Designing a minibinder against an SgcJ/EcaC family oxidoreductase

A site made mostly of loops asks a binder to solve two chemical problems at once: it must cover nonpolar side chains, and it must accommodate the backbone groups and charges that lie between them. The site considered here, on an SgcJ/EcaC family oxidoreductase from Actinomycetes, combined a loop bearing phenylalanine and proline with a glycine-rich loop and a nearby stretch of helix.

Target sequence: MTTTLSWGNASEILAAAGVPDNPEYYAHFSDPNVQAVLTIPLRVQKVWEANDAKGWADIFTEDGGALVEDRQLVGRAAIQAYMEEAFQRFPFKGSRVTGSTLFVNFITDDVALLVTNGGTLVGGQTELPPEQEVRNTWVIVRRAEGELSLFSHQSSPIKG

Starting minibinder, 87 residues: MTVKEVNEVRAEAYSALYKIFKKAGSKEVLELMQKVVDKFEELLEKGNAEEFKKLAKKLIAKLKDAFEKGKDNAENIAKILKEILGE

Predicted structure:
């Protein structure tokens, strides 16, 4: 299912967020609304690389949730508090996150399901080892054109 | 030459530690793991690349052996980490 609403322009969304543009991440999808959805993982990569717990939490809706270390964090405040501690220790401290898109599906005109493969790069790794790869499910909501937030981020191992 | 080799050893050692992290159900193991990471980062910061490589390769070999033999329980992993720390 596609959306009848404009979700915005990917490069403009990233510029407004202070995130460097990365067309290689999204430009192979022809639908500009899909490209807009894919700005969320790019915003996450930026704040994660900075170990920015507040920035990570602010990408979420107020009542959004994330699975981290097998803990279901609920709400922006809980996400921020947990990640402030987590970014001080291995493996999160100094890590980067990476991934690629499997698909985007618009559940409603203003809700998108994103599925990616990805994971956490530790120890200066430049490529993600297969045993570290996870499958991520992202629920992304559109409040207005170009105003996108993360409602849910859940990860599962692909191979244990 | 040594920069490339050091980076490869670091990546391999941290990948092995990450496998422990994903498996760990023990607070002691997680605390010891953090001490090992801190020790490795300190050695690298001080330019002690040879000592870093020695300890990191020892860690990789011992963890690989433990995983292959099914001796990767928290008690055995903690013993390996303490040995790397000199404890």
């Amino acid at each position: 299912m596609t959306t009848t609403l404009s979700w915005g322009n990917a490069s403009e969304i990233l510029a407004a967020a202070g995130v460097p543009d990365n067309p290689e991440y999204y430009a192979h999808f022809s639908d500009p609304n899909v490209q807009a959805v894919l700005t969320i993982p790019l915003r996450v990569q930026k704040v994660w690389e900075a170990n920015d717990a507040k920035g990570w939490a602010d990408i979420f809706t107020e009542d959004g949730g994330a699975l981290v270390e097998d803990r279901q964090l609920v709400g922006r405040a809980a996400i921020q508090a947990y990640m402030e501690e987590a970014f001080q220790r291995f493996p999160f401290k100094g890590s980067r996150v990476t991934g690629s898109t499997l698909f985007v599906n618009f559940i409603t005109d203003d809700v998108a399901l994103l599925v990616t493969n990805g994971g956490t790069l530790v120890g200066g790794q430049t490529e993600l080892p297969p045993e570290q790869e996870v499958r991520n499910t992202w629920v992304i909501v559109r409040r207005a054109e170009g105003e996108l937030s993360l409602f849910s981020h859940q990860s599962s191992p692909i191979k244990g | 030459m040594t920069v490339k080799e050091v980076n490869e050893v670091r990546a391999e050692a941290y990948s092995a530690l990450y496998k422990i992290f994903k498996k760990a159900g023990s607070k002691e193991v997680l605390e010891l793991m953090q001490k090992v990471v801190d020790k490795f980062e300190e050695l690298l910061e001080k330019g002690n690349a040879e000592e870093f490589k020695k300890l990191a390769k020892k860690l990789i070999a011992k963890l690989k052996d433990a995983f292959e033999k099914g001796k990767d329980n928290a008690e055995n992993i903690a013993k390996i980490l303490k040995e790397i720390l000199g404890e």

All structures and outcomes described here were computed rather than measured, and may not reflect real binding.

In the starting complex, the binder's first helix ran across both loops. Its Arg10 and Tyr14 met target Gly123, while its Tyr18 and Phe21 lay against target Pro91. Target Phe90 was surrounded by Tyr14 and Leu17 from that helix and Met33, Gln34 and Val37 from the second. Each new design was made from, and compared with, the best so far, called the working design.

When it came to Y18Q, predicted binding got far worse. Tyr18, on the binder's first helix, had rested against target Pro91, Val122 and Gln132, and with glutamine there the binder could not be placed reliably. The broad ring probably bridged these separate parts of the site in a way that a flexible amide could not.

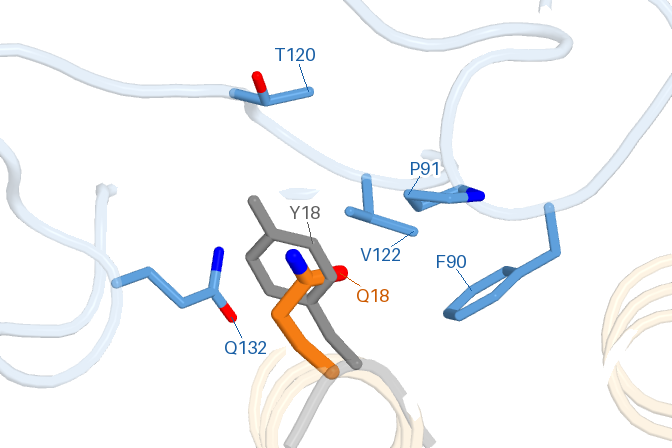
Y18Q, with the old side chain in gray, the new one in orange, and target residues including Pro91, Val122 and Gln132 in blue. Each close-up shows one of several predicted models, with close polar atoms joined by dashes; the text counts only contacts that most of the models share.

With F21L applied, expected binding was greatly reduced. Binder Phe21 had touched target Glu69, Pro91 and Phe92, whereas leucine reached only Pro91. New contacts elsewhere, including a salt bridge from binder Lys19 to target Glu131, did not compensate. Hydrophobicity alone seemed insufficient without the reach and flat face of a ring.

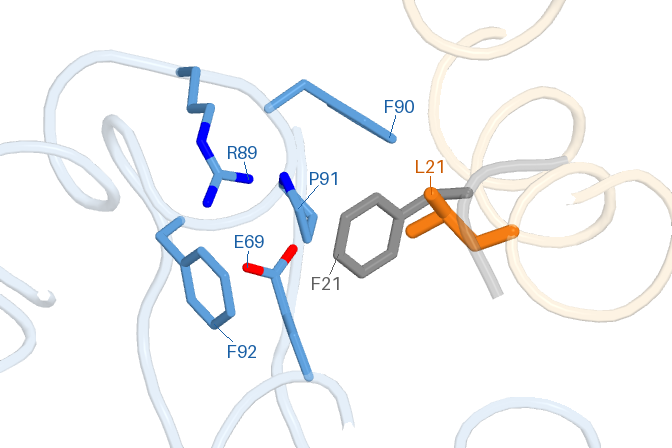
F21L beside target Glu69, Pro91 and Phe92.

When N7Q was made, the binder was predicted to bind better. Asn7, early in the first helix, had no steady partner, and the longer glutamine only grazed target Gly123. The benefit may have been indirect: binder Ala11 gained a backbone hydrogen bond with Gly123 and contact with target Gln125, to which binder Ser15 also formed a hydrogen bond. This became the working design.

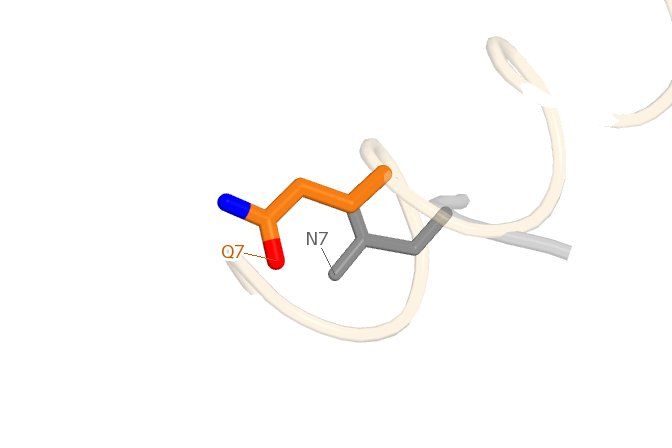
N7Q, with no target residue close enough to be drawn.

The modeled complex suggested that R10H loosened binding relative to the working design. Histidine lay against target Gly123, as arginine had, and binder Ala11 gained contact with target Gly124. However, the newly acquired hydrogen bonds of binder Ala11 and Ser15 disappeared, and binder Phe21 lost target Phe92. A small shift of the helix may have been responsible, and Arg10 was retained.

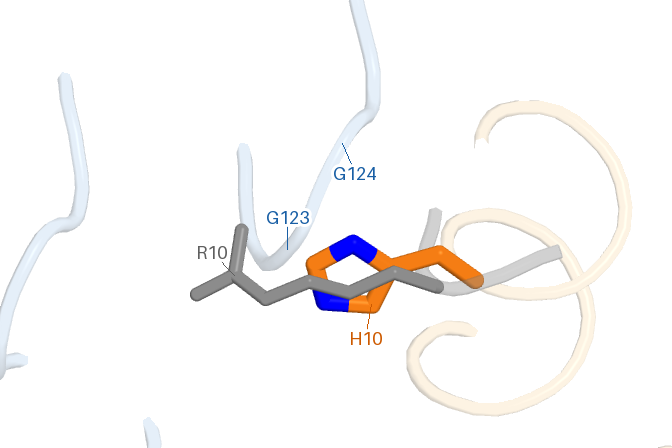
R10H beside target Gly123 and Gly124.

In comparison to the working design, the binder carrying Q34I showed a large loss of predicted affinity. Gln34, on the second helix, had leaned against target Arg89 and hydrogen-bonded to the backbone of target Phe90. The variant had no dependable placement. Isoleucine's side chain cannot form that bond, so the mutation plausibly removed a polar anchor for this helix.

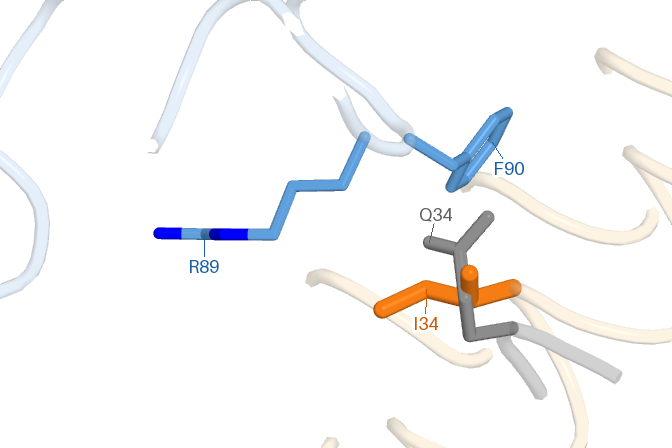
Q34I beside target Arg89 and Phe90.

The next design carried Y14K+V37F and was expected to bind far less readily. Binder Tyr14 had covered target Phe90, Val122 and Gly123, and binder Val37 had also touched Phe90. No convincing complex emerged after the change. Lysine may have brought charge onto a nonpolar patch, or phenylalanine may have crowded Phe90, but their effects could not be separated.

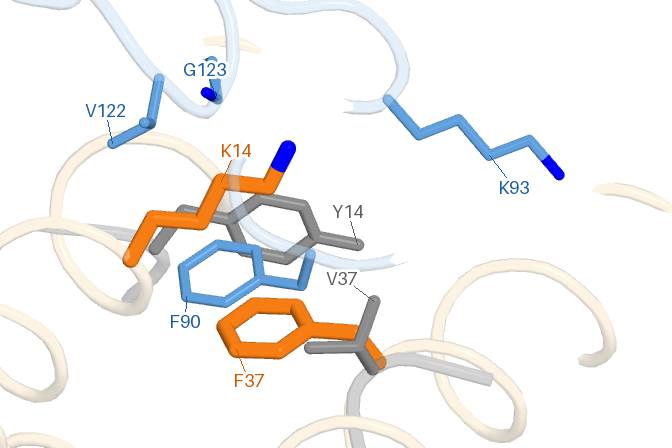
Y14K+V37F laid onto the earlier design's pose, with target Phe90, Lys93, Val122 and Gly123.

As for R10F, computed binding got much worse. Binder Arg10 had sat against target Gly123, and with phenylalanine the binder's position became uncertain. Glycine leaves the polar backbone of a loop exposed, which may have made it a poor neighbor for a rigid, wholly nonpolar ring.

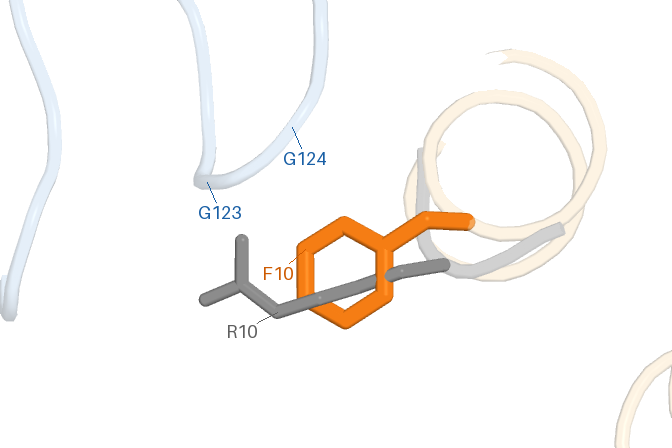
R10F beside target Gly123 and Gly124.

With Y18S applied, predicted binding was sharply reduced. In the working design, Tyr18 touched target Phe90, Pro91, Val122 and Gln132, and serine left the binder without a well-defined fit. Together with the glutamine result, this suggested that hydrogen-bonding ability could not replace the ring's large packing surface.

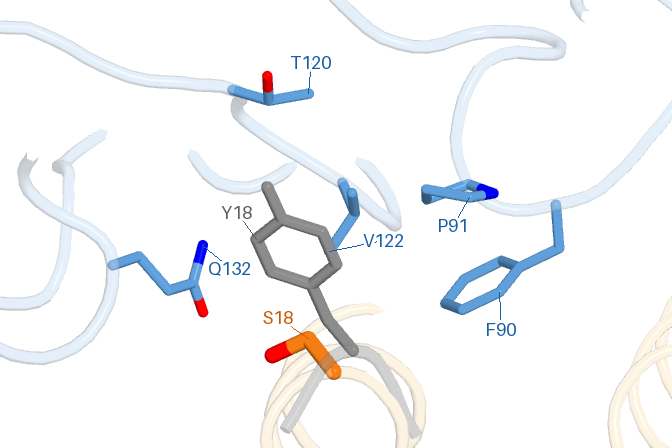
Y18S laid onto the earlier design's pose, near target Phe90, Pro91, Val122 and Gln132.

Once F21Y was made, the binder was expected to bind the target better. Tyrosine kept the contacts with target Glu69 and Pro91, no longer touched Phe92, and added a hydrogen bond to Glu69. It apparently preserved the ring that leucine had lacked while offering a hydroxyl to the nearby carboxylate. The working design now carried N7Q+F21Y.

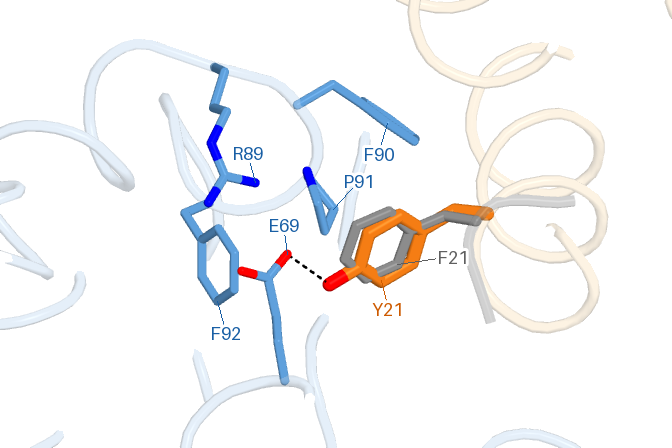
F21Y beside target Glu69, Pro91 and Phe92.

The modeled complex indicated that Y21E loosened binding greatly. Glutamate still touched target Pro91, but it replaced the hydrogen bond to target Glu69 with a close approach of like charges. Binder Tyr14 also lost contact with target Val122. Repulsion and the missing ring probably both contributed, and Tyr21 stayed.

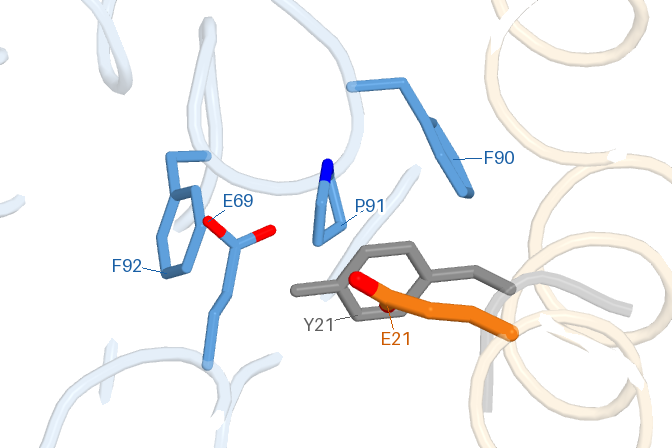
Y21E beside target Glu69, Phe90, Pro91 and Phe92.

Compared with the working design, which now contained Tyr21, a binder carrying R10H showed essentially no change in predicted affinity. Histidine kept the contact with target Gly123 and added a hydrogen bond to its backbone, this time without losses elsewhere. The mutation was not kept, but it illustrated how one substitution can fare differently in different backgrounds.

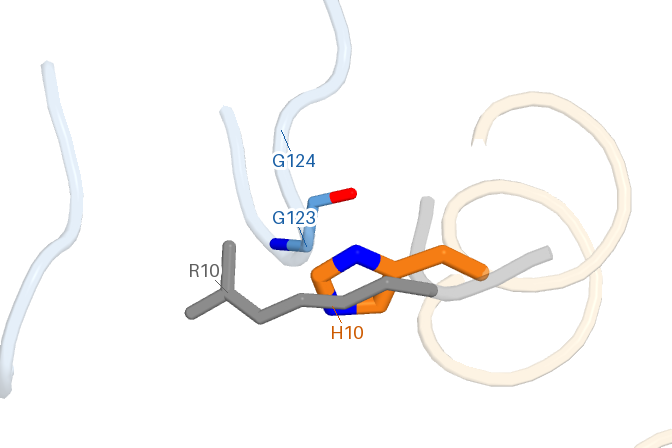
R10H with target Gly123 and Gly124.

Given L17M, the binder was predicted to bind less readily. Methionine touched target Phe90 as leucine had, and binder Leu30 gained contact with target Arg89. Yet binder Tyr14 lost Phe90, and binder Arg10 and Ala11 lost their interactions with target Gly123. Branched leucine may have seated the first helix better than the longer, more flexible methionine.

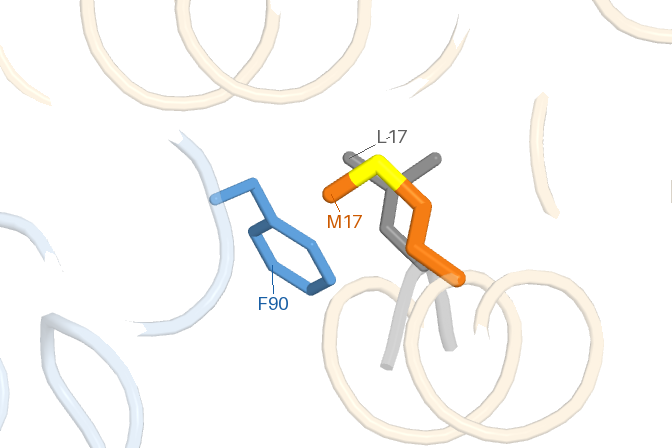
L17M beside target Phe90.

When it came to A11K, modeled binding stayed about where it was. Binder Ala11 had made a backbone hydrogen bond with target Gly123 and touched Gln125. Lysine gave up that bond and lay along target Gly124 and Gln125. There seemed to be room for a long side chain, but its charge found no partner, and alanine was retained.

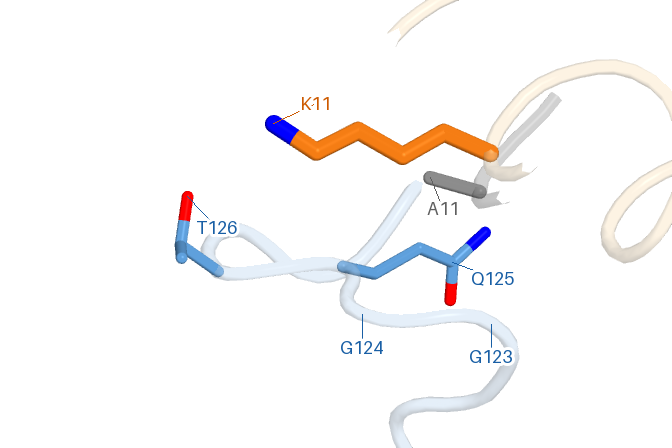
A11K beside target Gly123, Gly124, Gln125 and Thr126.

With Y21F+K22R applied, predicted binding was roughly maintained. Binder Phe21 lost the hydrogen bond to target Glu69 and regained Phe92. Where binder Lys22 had lacked a steady partner, arginine hydrogen-bonded to the backbone of target Glu131 and touched Gln132, while binder Tyr18 reached target Thr120. Since phenylalanine had earlier fared worse than tyrosine, arginine plausibly made up the difference. Neither mutation was carried forward.

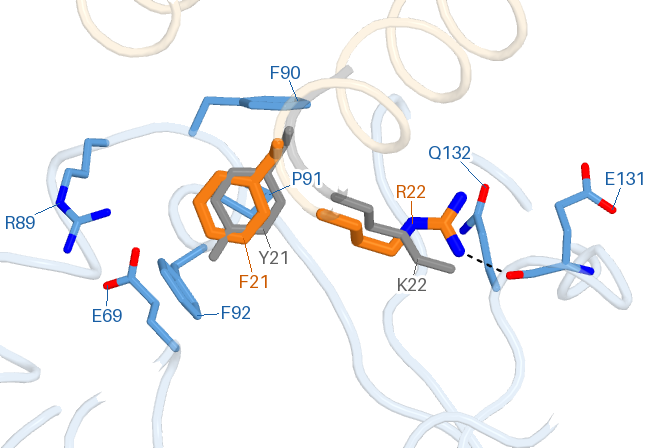
Y21F+K22R near target Glu69, Pro91, Phe92, Glu131 and Gln132.

When R10H+Y14S was made, the binder was computed to bind better. Binder Ser14 gave up tyrosine's contact with target Phe90, stayed against Val122 and Gly123, and hydrogen-bonded to the Gly123 backbone. Binder His10 kept Gly123 and reached target Gly124, which binder Gln7 and Ala11 now also touched. On the second helix, Glu41 formed a salt bridge with target Lys93. The hydrogen bonds from binder Ala11 to Gly123 and from binder Ser15 to target Gln132 were lost.

R10H alone had been neutral in this background, so the gain appeared to need serine, either by itself or in cooperation with histidine. A smaller side chain may have let the helix settle closer to the glycine-rich loop. Both mutations entered the working design.

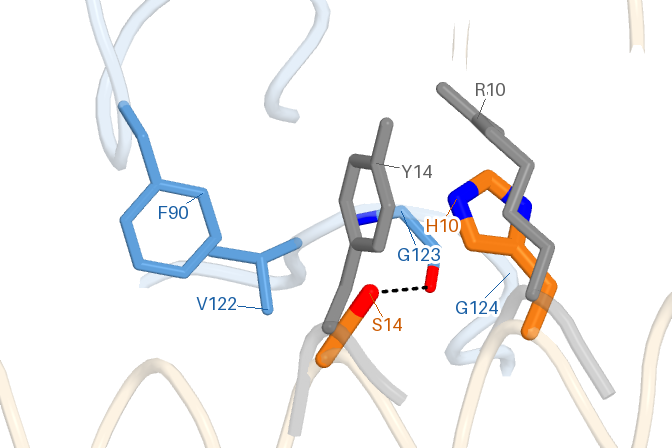
R10H+Y14S beside target Phe90, Val122, Gly123 and Gly124.

The modeled complex suggested that L17F+K19R did not appreciably change binding. Phenylalanine at binder position 17 touched target Phe90 as leucine had, while arginine at position 19 lost lysine's contact with target Glu131. Both mutations might have been neutral, or their effects might have canceled, and the pair was not kept.

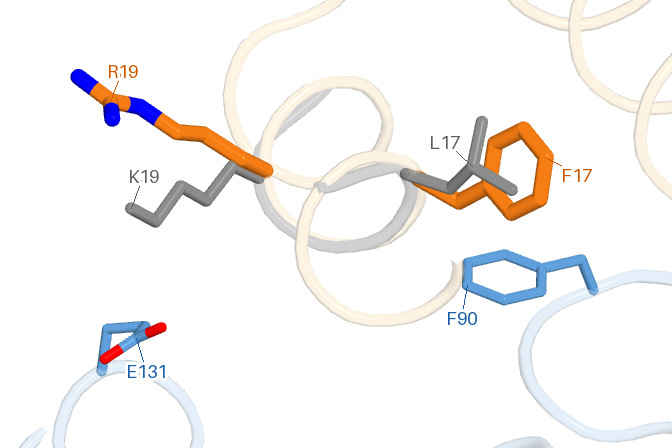
L17F+K19R beside target Phe90 and Glu131.

The best design overall carried N7Q+R10H+Y14S+F21Y. It was predicted to bind far better than the starting minibinder, and its interface was modeled with confidence.

Final sequence: MTVKEVQEVHAEASSALYKIYKKAGSKEVLELMQKVVDKFEELLEKGNAEEFKKLAKKLIAKLKDAFEKGKDNAENIAKILKEILGE

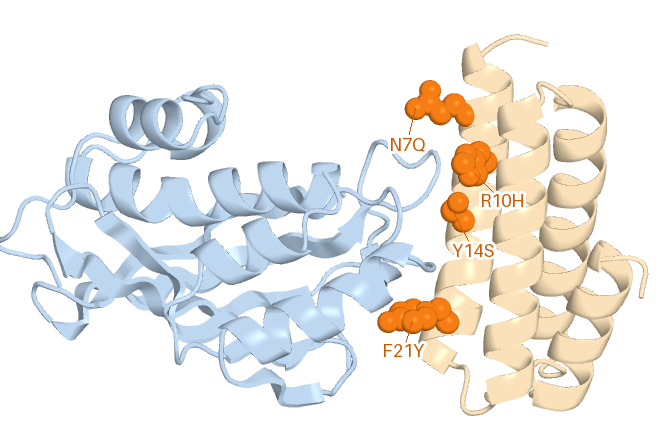
The whole final complex, with the target in pale blue, the binder in pale orange, and side chains that differ from the start as orange spheres.

Taken together, the predictions favored a binder with aromatic side chains at positions 18 and 21. Tyr18 spanned target Phe90, Pro91, Val122 and Gln132, while Tyr21 combined contact with Pro91 and a hydrogen bond to target Glu69. Around target Phe90, the favored arrangement was a nonpolar rim of binder Leu17, Met33 and Val37, with Gln34 bonding to the loop backbone and Glu41 pairing with target Lys93, although positions 33 and 41 were never varied.

Along the target's glycine-rich loop, the predictions favored small or polar binder residues able to approach the backbone: glutamine at 7, and histidine at 10 together with serine at 14, with Ala11 and Ser15 meeting target Gln125. They argued against removing the ring at 18 or 21, placing a negative charge beside target Glu69, putting phenylalanine at 10, methionine at 17 or isoleucine at 34, and combining lysine at 14 with phenylalanine at 37.